The starting design was a nanobody modelled against a VRR-NUC domain-containing protein from Aquaspirillaceae, with all three CDRs in contact. Both chains are numbered sequentially, so the nanobody positions follow no antibody scheme.

Target sequence: MSTVIREGKLALHFAEGWQAVKWDEQAWYRDGNALGSRIKGMDVVALGPDGQHWWIELKDCLGYETENLPRLTAADPVQVQTANTWLKDNQLDQLVCAKRKKLFIGDELLEKLVGTVAGLAAAARQASQDARAQEVAAFATAPTPGCPWSIALLLGGESREFKRMAGRLKSKLDQRLHAFGVFCYVVNETVAAPQQPWTVERMAS

Starting nanobody: QVQLQESGGGLVQPGGSLRLSCAASGTIVSVYIMGWYRQAPGKERELVASILPRGSTYYAESVEGRFTISRDNVKNTLYLQMNSLKPEDTAMYYCRDFLHQSWGQGTQVTVSS

Computed backbone of the complex, before any changes:
Amino acid sequence: MSTVIREGKLALHFAEGWQAVKWDEQAWYRDGNALGSRIKGMDVVALGPDGQHWWIELKDCLGYETENLPRLTAADPVQVQTANTWLKDNQLDQLVCAKRKKLFIGDELLEKLVGTVAGLAAAARQASQDARAQEVAAFATAPTPGCPWSIALLLGGESREFKRMAGRLKSKLDQRLHAFGVFCYVVNETVAAPQQPWTVERMAS
Amino acid sequence: QVQLQESGGGLVQPGGSLRLSCAASGTIVSVYIMGWYRQAPGKERELVASILPRGSTYYAESVEGRFTISRDNVKNTLYLQMNSLKPEDTAMYYCRDFLHQSWGQGTQVTVSS
């Protein structure tokens, strides 16, 4: 038996025995717990029968490459820099700072990882009393010692520059996620991580 | 607090069978990943088999086809059926609750003529 997870035009096909869910669509995350309204979460969490975990953030960039360029760069846009210069020139910078509305994708991934850990820890705590928590509690083992834990940023869309861009992003992800002891990967439909237990299919519309 | 109690080990001839049991309290065997590890003298503990909440199983290559992990959710007990035992299966066997990082005391399995 194999699990298939669909997100937009992308389908993720997991190896036999793997269990995967769209975390941000789980009842525990979305319904009545204030998690989805206040705490960011990864798109997909997956658990293999040998105890290894893959958490996956999907950004389908096909047809939206221009809109996604600013999110692929860690440096703030010039408009944000100008706003912060104005704040400093007016001696307001100890009270207020301007921030981009759409985070650098590496910073967003960190927020989603942290929120997912918190939401799963809460599920593990409540699993004996709440059926929604029980459905996802096993995924809480990801941060425990001895459980290999991989994070994939899946950037849907092919380009000649993908490998060079992916290498730069991986470096930024490694810097942000180092303390968690995870393996980080930047992948797409054709460039996979070593020994990746899932594949990506772009579905026809 | 989590407590895991292994039993069922013993001395057996090559080709024989044993069934290990792990009675659990303070955790629920059907909600978290449960597994069996073994440790031979002078070696590190190695994962032998595990079972996910939804029933998917993993086996180390060295035991695939010979060992079967299972559980009884009513008794909150994990099992390892070991068939076609070989001398290299000789080890202390431990039950583990992956989330709570708990180990049992272990049960010795010795396979010799």
């Amino acid at each position: 038996m194999s699990t298939v997870i669909r997100e937009g035009k992308l389908a993720l096909h997991f190896a036999e025995g793997w269990q995967a869910v769209k975390w941000d669509e789980q009842a525990w995350y979305r319904d009545g717990n204030a998690l989805g309204s206040r705490i960011k979460g990864m798109d997909v969490v997956a658990l293999g029968p040998d105890g290894q975990h893959w958490w996956i953030e999907l950004k389908d960039c096909l047809g939206y490459e221009t809109e996604n360029l600013p999110r692929l760069t860690a440096a703030d846009p010039v408009q944000v820099q100008t706003a912060n210069t104005w704040l400093k020139d007016n001696q307001l910078d100890q009270l207020v700072c301007a921030k981009r509305k759409k985070l650098f994708i590496g910073d967003e991934l960190l927020e989603k990882l942290v929120g997912t850990v918190a939401g799963l820890a809460a599920a593990a705590r409540q699993a004996s009393q709440d059926a929604r928590a029980q459905e996802v509690a096993a995924f809480a083992t990801a941060p425990t010692p001895g459980c290999p834990w991989s994070i994939a940023l899946l950037l849907g869309g092919e380009s000649r520059e993908f490998k060079r861009m992916a290498g730069r992003l991986k470096s930024k992800l490694d810097q942000r996620l180092h303390a968690f002891g995870v393996f980080c990967y930047v992948v797409n439909e054709t460039v996979a991580a070593p020994q990746q237990p899932w594949t990506v299919e772009r579905m026809a519309s | 607090q989590v407590q895991l109690q292994e039993s069922g080990g013993g001395l057996v001839q090559p080709g024989g069978s044993l069934r290990l049991s792990c009675a659990a309290s303070g955790t629920i065997v059907s909600v978290y990943i449960m597994g069996w590890y073994r440790q031979a003298p002078g070696k590190e503990r190695e994962l032998v088999a595990s079972i996910l909440p939804r029933g998917s199983t993993y086996y180390a290559e060295s035991v695939e086809g010979r060992f079967t992990i299972s559980r009884d959710n009513v008794k909150n007990t994990l099992y390892l059926q070991m068939n076609s035992l070989k001398p290299e299966d000789t080890a202390m066997y431990y039950c583990r609750d992956f989330l709570h990082q708990s180990w049992g005391q272990g049960t010795q399995v010795t396979v010799s003529s």

CDR1 lay along a helical part of the target, with binder Ile28 against Ser128, Val31 against Gln134 and Tyr32 hydrogen bonded to the Ala124 backbone. Binder Ile33 reached target Leu47 and Thr141. CDR2 covered the strands and loops around target Gln19 and Pro49, while its Arg54 formed a salt bridge with Glu135. In CDR3, Arg96 bonded to the backbone of target Pro145, and Leu99 rested on Ala140 and Thr141.

Every structure and outcome here was computed rather than measured, with binding predicted from a model's score for the interface.

## Trial 1: all three CDRs

I33M, L52T, S56N and F98V together were far inferior to the start by the score. The model could not place the variant reliably, leaving only the old contacts to reason from. Binder Leu52 had covered target Gln19, Leu47, Gly48 and Pro49, and the shorter, more polar threonine may have left that patch exposed. With four changes, though, none could be singled out.

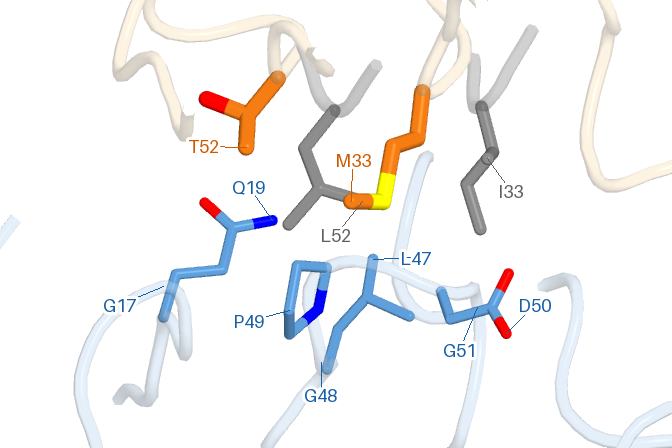
I33M and L52T near target Gln19, Leu47 and Pro49, with old side chains in gray, new ones in orange and target residues in blue. Dashes in these pictures mark polar contacts in a single prediction; the text goes by what most predictions agree on, which may be fewer bonds.

## Trial 2: neighbors in CDR1

The pair V31I and Y32F was superior by the score and became the best design so far. Binder Ile31, one carbon larger than valine, kept target Gln134 and added Ala127. Phe32 gave up the tyrosine's hydrogen bond to the Ala124 backbone and instead nestled against Ala124 and Ala137. Small alanine side chains leave room for nonpolar groups to lie close to a helix, which may explain the gain, although neither change was tested alone here.

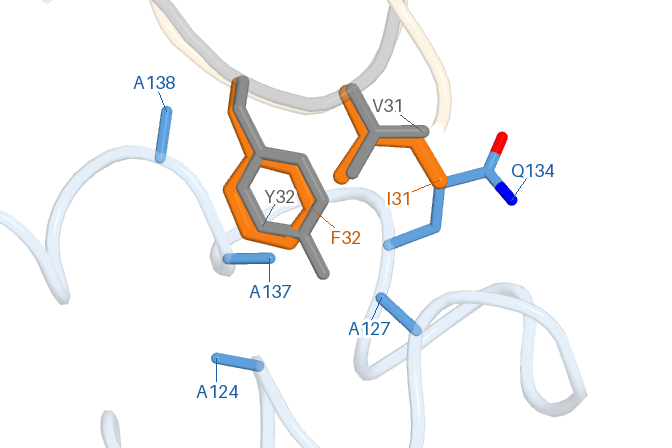
V31I and Y32F beside target Ala124, Ala127, Gln134 and Ala137.

## Trial 3: proline in CDR3

F98P alone was far inferior by the score. No dependable pose emerged, even though binder Phe98 had only grazed target Asp50, Gly51, Thr141, Thr144 and Cys147. Such light contacts hardly account for the drop. Proline restricts the backbone and removes its amide hydrogen, so a distorted CDR3 is a plausible cause.

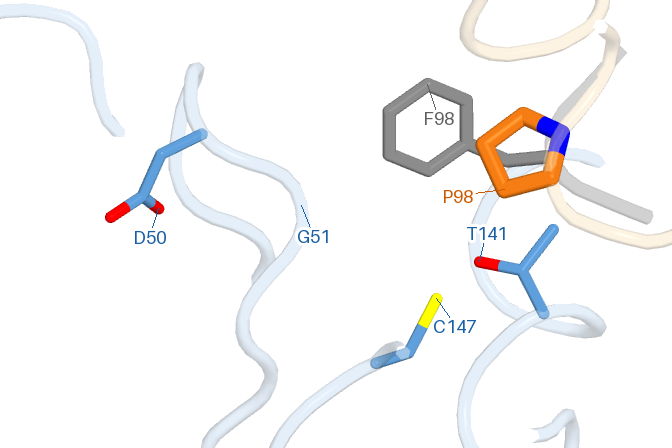
F98P laid onto the earlier design's pose, near target Asp50, Gly51, Thr141 and Cys147.

## Trial 4: the CDR2 turn

Combining R54S with S56Y gave a variant that was far inferior by the score. Its placement on the target was uncertain. Binder Arg54 had leaned on target Gln19 and paired with Glu135, and serine has neither that reach nor that charge. Binder Ser56 had bonded to the Gly17 backbone at close range, where a tyrosine ring might not fit. Either change, or both, could have been responsible.

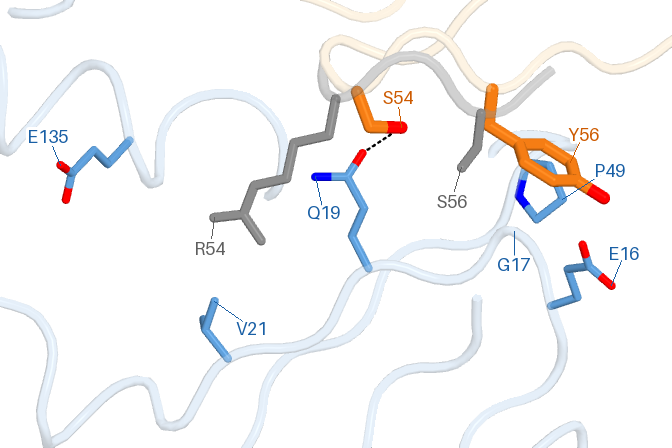
R54S and S56Y near target Gly17, Gln19 and Glu135.

## Trial 5: across the binding face

By the score, I33M, L52F, R54Q and L99S were together superior, and all four were carried forward. Binder Met33 kept target Leu47 and extended to Pro49 and Gly51. Phe52 lay over Gln19, Leu47 and Pro49, losing Gly48. Gln54 traded the salt bridge for a hydrogen bond to target Gln19, while Ser99 only brushed Thr141 and Thr144.

The pose also shifted. The binder's own framework Leu47 met target Pro49, Phe32 reached Thr141, and Ile31 moved from Gln134 to Ser128. Binder Ile28 lost its contact, and Ser56 its hydrogen bond. Fuller nonpolar cover around target Leu47 and Pro49 is a reasonable explanation for the gain, but the credit belongs to the set. The salt bridge was evidently dispensable in this combination.

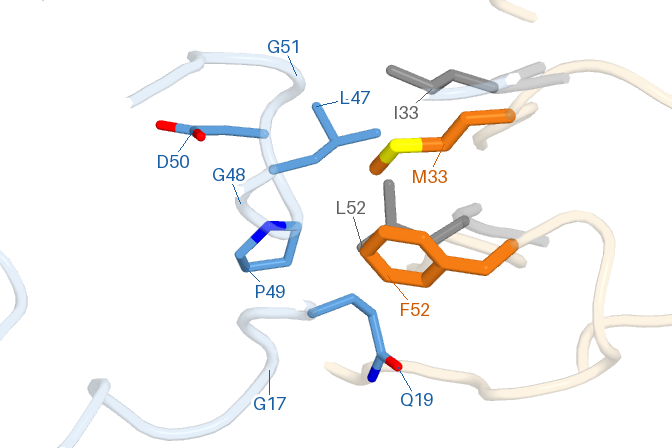
L52F and I33M around target Gln19, Leu47, Pro49 and Gly51.

## Trial 6: center and edge

M33N, S50T, R96M and Q101H proved far inferior by the score. The model found no convincing arrangement for the complex. Asparagine put a short polar amide where binder Met33 had covered target Leu47, Pro49 and Gly51, a likely mismatch. However, binder Ser50 had bonded to the Pro49 backbone, Gln101 had rested on Thr144 and Arg96 had skimmed Asp50, so the other changes may have contributed.

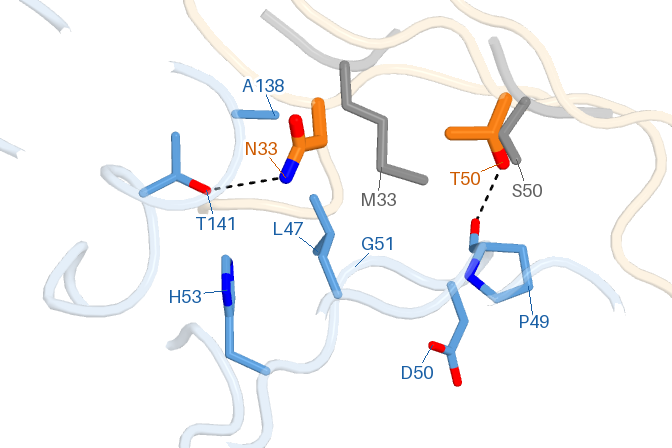
M33N and S50T near target Leu47, Pro49, Asp50 and Gly51.

## Trial 7: along CDR2

The set S50F, F52Y, P53K and Y58H was far inferior to the best design so far by the score. It yielded no trustworthy pose. Binder Ser50, Phe52 and Tyr58 had all converged on target Pro49, while Pro53 sat against Ala138. Phenylalanine at 50 removed the hydrogen-bonding hydroxyl and probably crowded that junction, and losing Pro53 may have loosened the loop. The individual effects could not be separated.

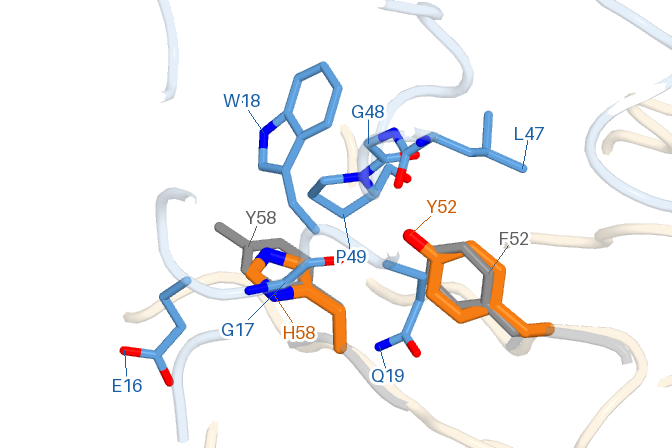
F52Y and Y58H laid onto the earlier design's pose, near target Glu16, Gly17, Gln19, Leu47 and Pro49.

## Trial 8: CDR2 and position 99

With S50T, P53S, Y58H and S99N, the design was inferior by the score. Much of the interface survived: binder Thr50 kept the bond to the target Pro49 backbone and added side-chain contact, and His58 met Glu16, Gly17 and Pro49 as tyrosine had. Asn99 settled against Thr141, but Ser53 made only faint contact with Ala138 and Gln134.

In CDR1, Ile31 lost target Ala127 and Ser128, and Phe32 exchanged Thr141 for Ala127, Ala137 and Ala138. That rearrangement and the weaker contact at 53 may have outweighed the additions.

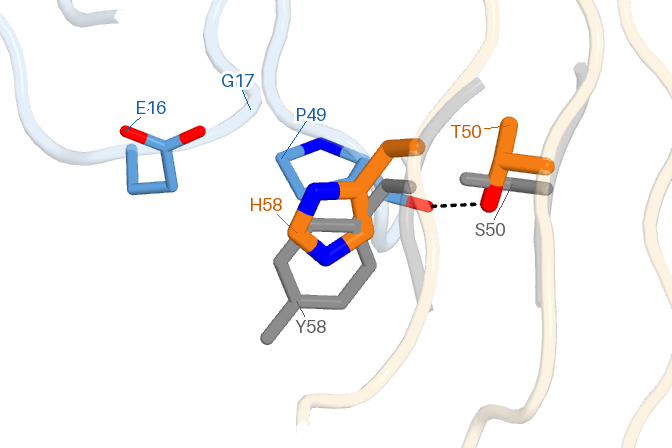
Y58H and S50T beside target Glu16, Gly17 and Pro49.

## Trial 9: three aromatics and a serine

S50N, F52Q, Y58R and F98I made the design far inferior by the score. Binder Asn50 lost the hydrogen bond to target Pro49, Gln52 merely grazed Gly17 and Gln19, and Arg58 kept only Gly17. Ile98 retained Asp50 but not Gly51. Elsewhere, binder Ile31, Phe32 and Met33 each lost a contact.

New hydrogen bonds, from binder Tyr37 to target Asp50 and from the Ser99 backbone to Thr141, did not compensate. Replacing the rings around target Pro49 with flexible polar side chains probably removed much of the snug fit.

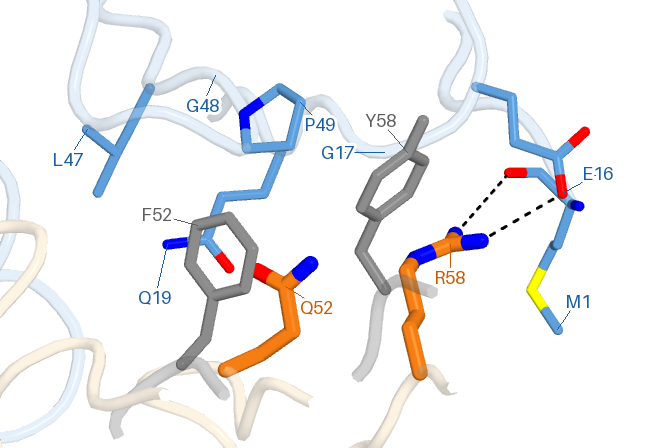
F52Q and Y58R near target Gly17, Gln19, Leu47 and Pro49.

## Trial 10: position 56

S56A was about level by the score and was not kept. Binder Ser56 had already lost its bond to target Gly17 and only skimmed Gln19, as alanine did too. Binder Phe32 slipped off Ala124 without evident cost. The hydroxyl at 56 appeared to do little in this pose.

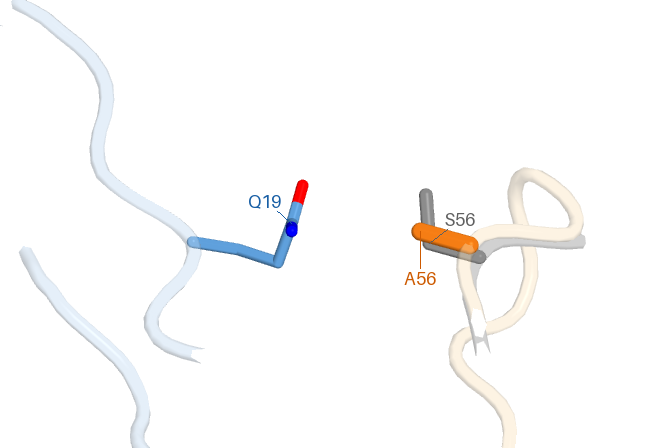
S56A next to target Gln19.

## Trial 11: position 100

The single change H100R was superior by the score and joined the best design so far. Like the histidine, binder Arg100 made only glancing contact with target Thr144. Neighboring Gln101 gained contact with target Cys147, while Met33 lost Gly51. Arginine's own contacts did not explain the gain, which may have come from a small adjustment of CDR3.

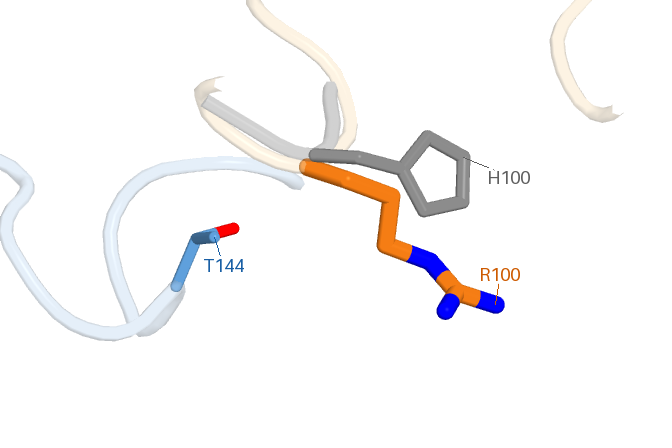
H100R next to target Thr144.

## Trial 12: two leucines

Introducing I31L and S99L left the design far inferior by the score. Binder Leu31 kept target Ala127 and Ser128 and added Gln134, and Met33 regained Gly51. Leu99 rested on Thr141 but lacked the backbone hydrogen bond that Ser99 had made to Thr144. Binder Phe32 also lost Thr141, and Gln101 lost Cys147.

Leucine at 99 had been accommodated in the starting design, so any conflict there probably depended on the newer pose. A contribution from I31L could not be excluded.

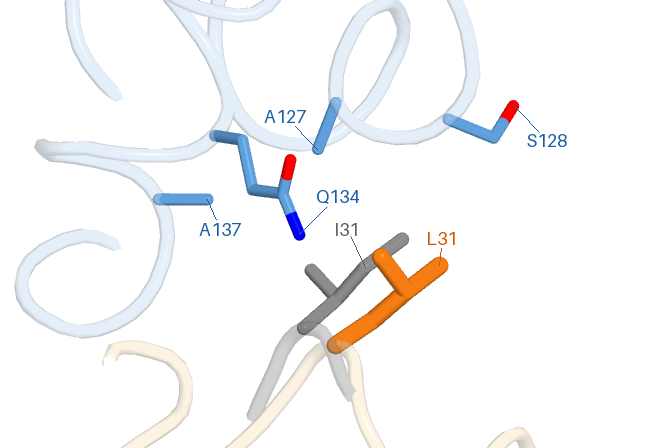
I31L beside target Ala127, Ser128, Gln134 and Ala137.

## Trial 13: one change or two per CDR

F32W, S50L, Y58M and R96H came out far inferior by the score. The binding geometry could not be predicted with confidence. Tryptophan may have been too large where binder Phe32 met target Ala124 and Thr141. Leu50 could not supply serine's side-chain hydrogen bond, and Met58 removed the ring covering target Gly17 and Pro49. Binder Arg96 had been only lightly engaged with Asp50, but no single cause was isolated.

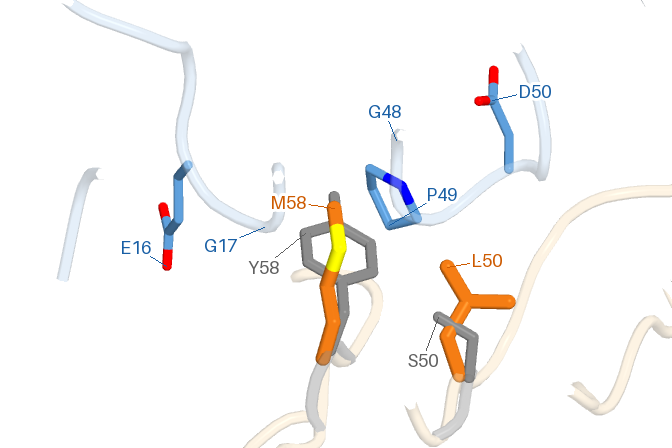
Y58M and S50L laid onto the earlier design's pose, near target Glu16, Gly17, Pro49 and Asp50.

## Trial 14: positions 33 and 52

M33I and F52L, which restored two starting residues, were far inferior by the score. The model no longer settled on a pose. Binder Met33 and Phe52 had jointly covered target Leu47 and Pro49, with the ring also reaching Gln19. Isoleucine and leucine had served in the earlier designs, so the later interface seems to have relied on methionine's reach, phenylalanine's broad face, or both.

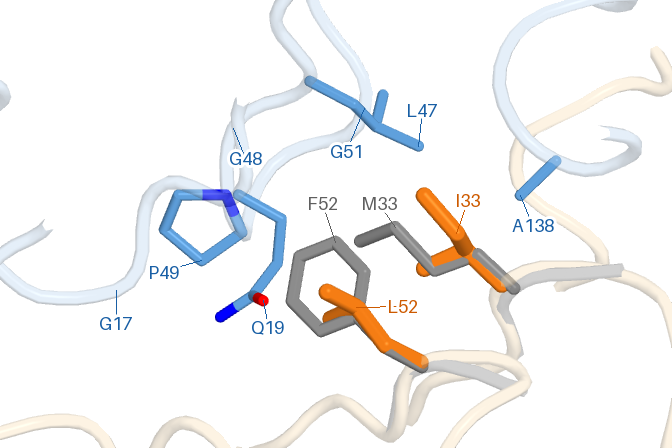
F52L and M33I laid onto the earlier design's pose, near target Gln19, Leu47 and Pro49.

## Trial 15: position 32

The reversion F32Y was roughly equivalent by the score, and phenylalanine stayed. Binder Tyr32 kept target Thr141 but not Ala124, and Gln101 lost Cys147. Either ring was therefore tolerated. This hints that V31I drove the gain in trial 2, although the surrounding interface had changed since then.

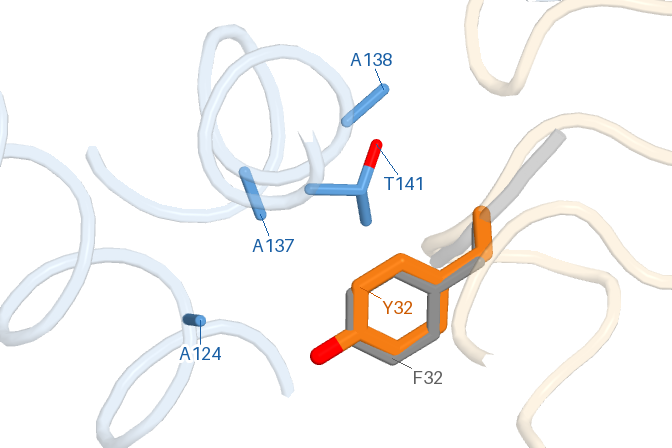
F32Y near target Ala124, Ala137, Ala138 and Thr141.

## The final design and the target's preferences

The best design overall came from trial 11 and carried V31I, Y32F, I33M, L52F, R54Q, L99S and H100R. It was far superior to the start by the score, and its interface was predicted with confidence.

Final nanobody: QVQLQESGGGLVQPGGSLRLSCAASGTIVSIFMMGWYRQAPGKERELVASIFPQGSTYYAESVEGRFTISRDNVKNTLYLQMNSLKPEDTAMYYCRDFSRQSWGQGTQVTVSS

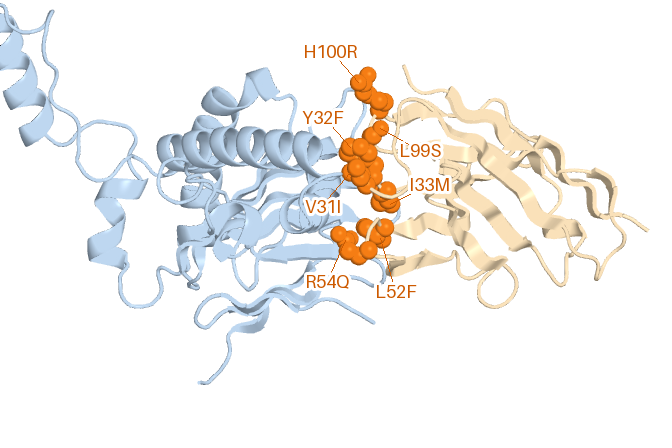
The whole final complex, with the target in pale blue, the binder in pale orange and side chains that differ from the start as orange spheres.

The predictions favored close, largely nonpolar cover of target Leu47 and Pro49. Binder Met33 and Phe52 supplied it, flanked by Tyr58 and framework Leu47, with a small hydroxyl side chain at 50 bonding to the Pro49 backbone. On the target's helical surface, they favored Ile31 against Ala127 and Ser128, phenylalanine or tyrosine at 32, and Pro53 against Ala138. Neutral Gln54 sufficed, ending up bonded to the Glu135 backbone.

In CDR3, the favored arrangement had Phe98 over target Asp50 and Gly51, Ser99 bonded through its backbone to Thr144, and Gln101 against Thr144 and Cys147. Arginine was preferred to histidine at 100, while position 56 accepted serine or alanine.

The clearest things to avoid were proline at 98 and the joint return to isoleucine and leucine at 33 and 52. Polar replacements at those two positions, bulky residues at 50 and loss of Pro53 also accompanied poorer predictions, though always alongside other changes.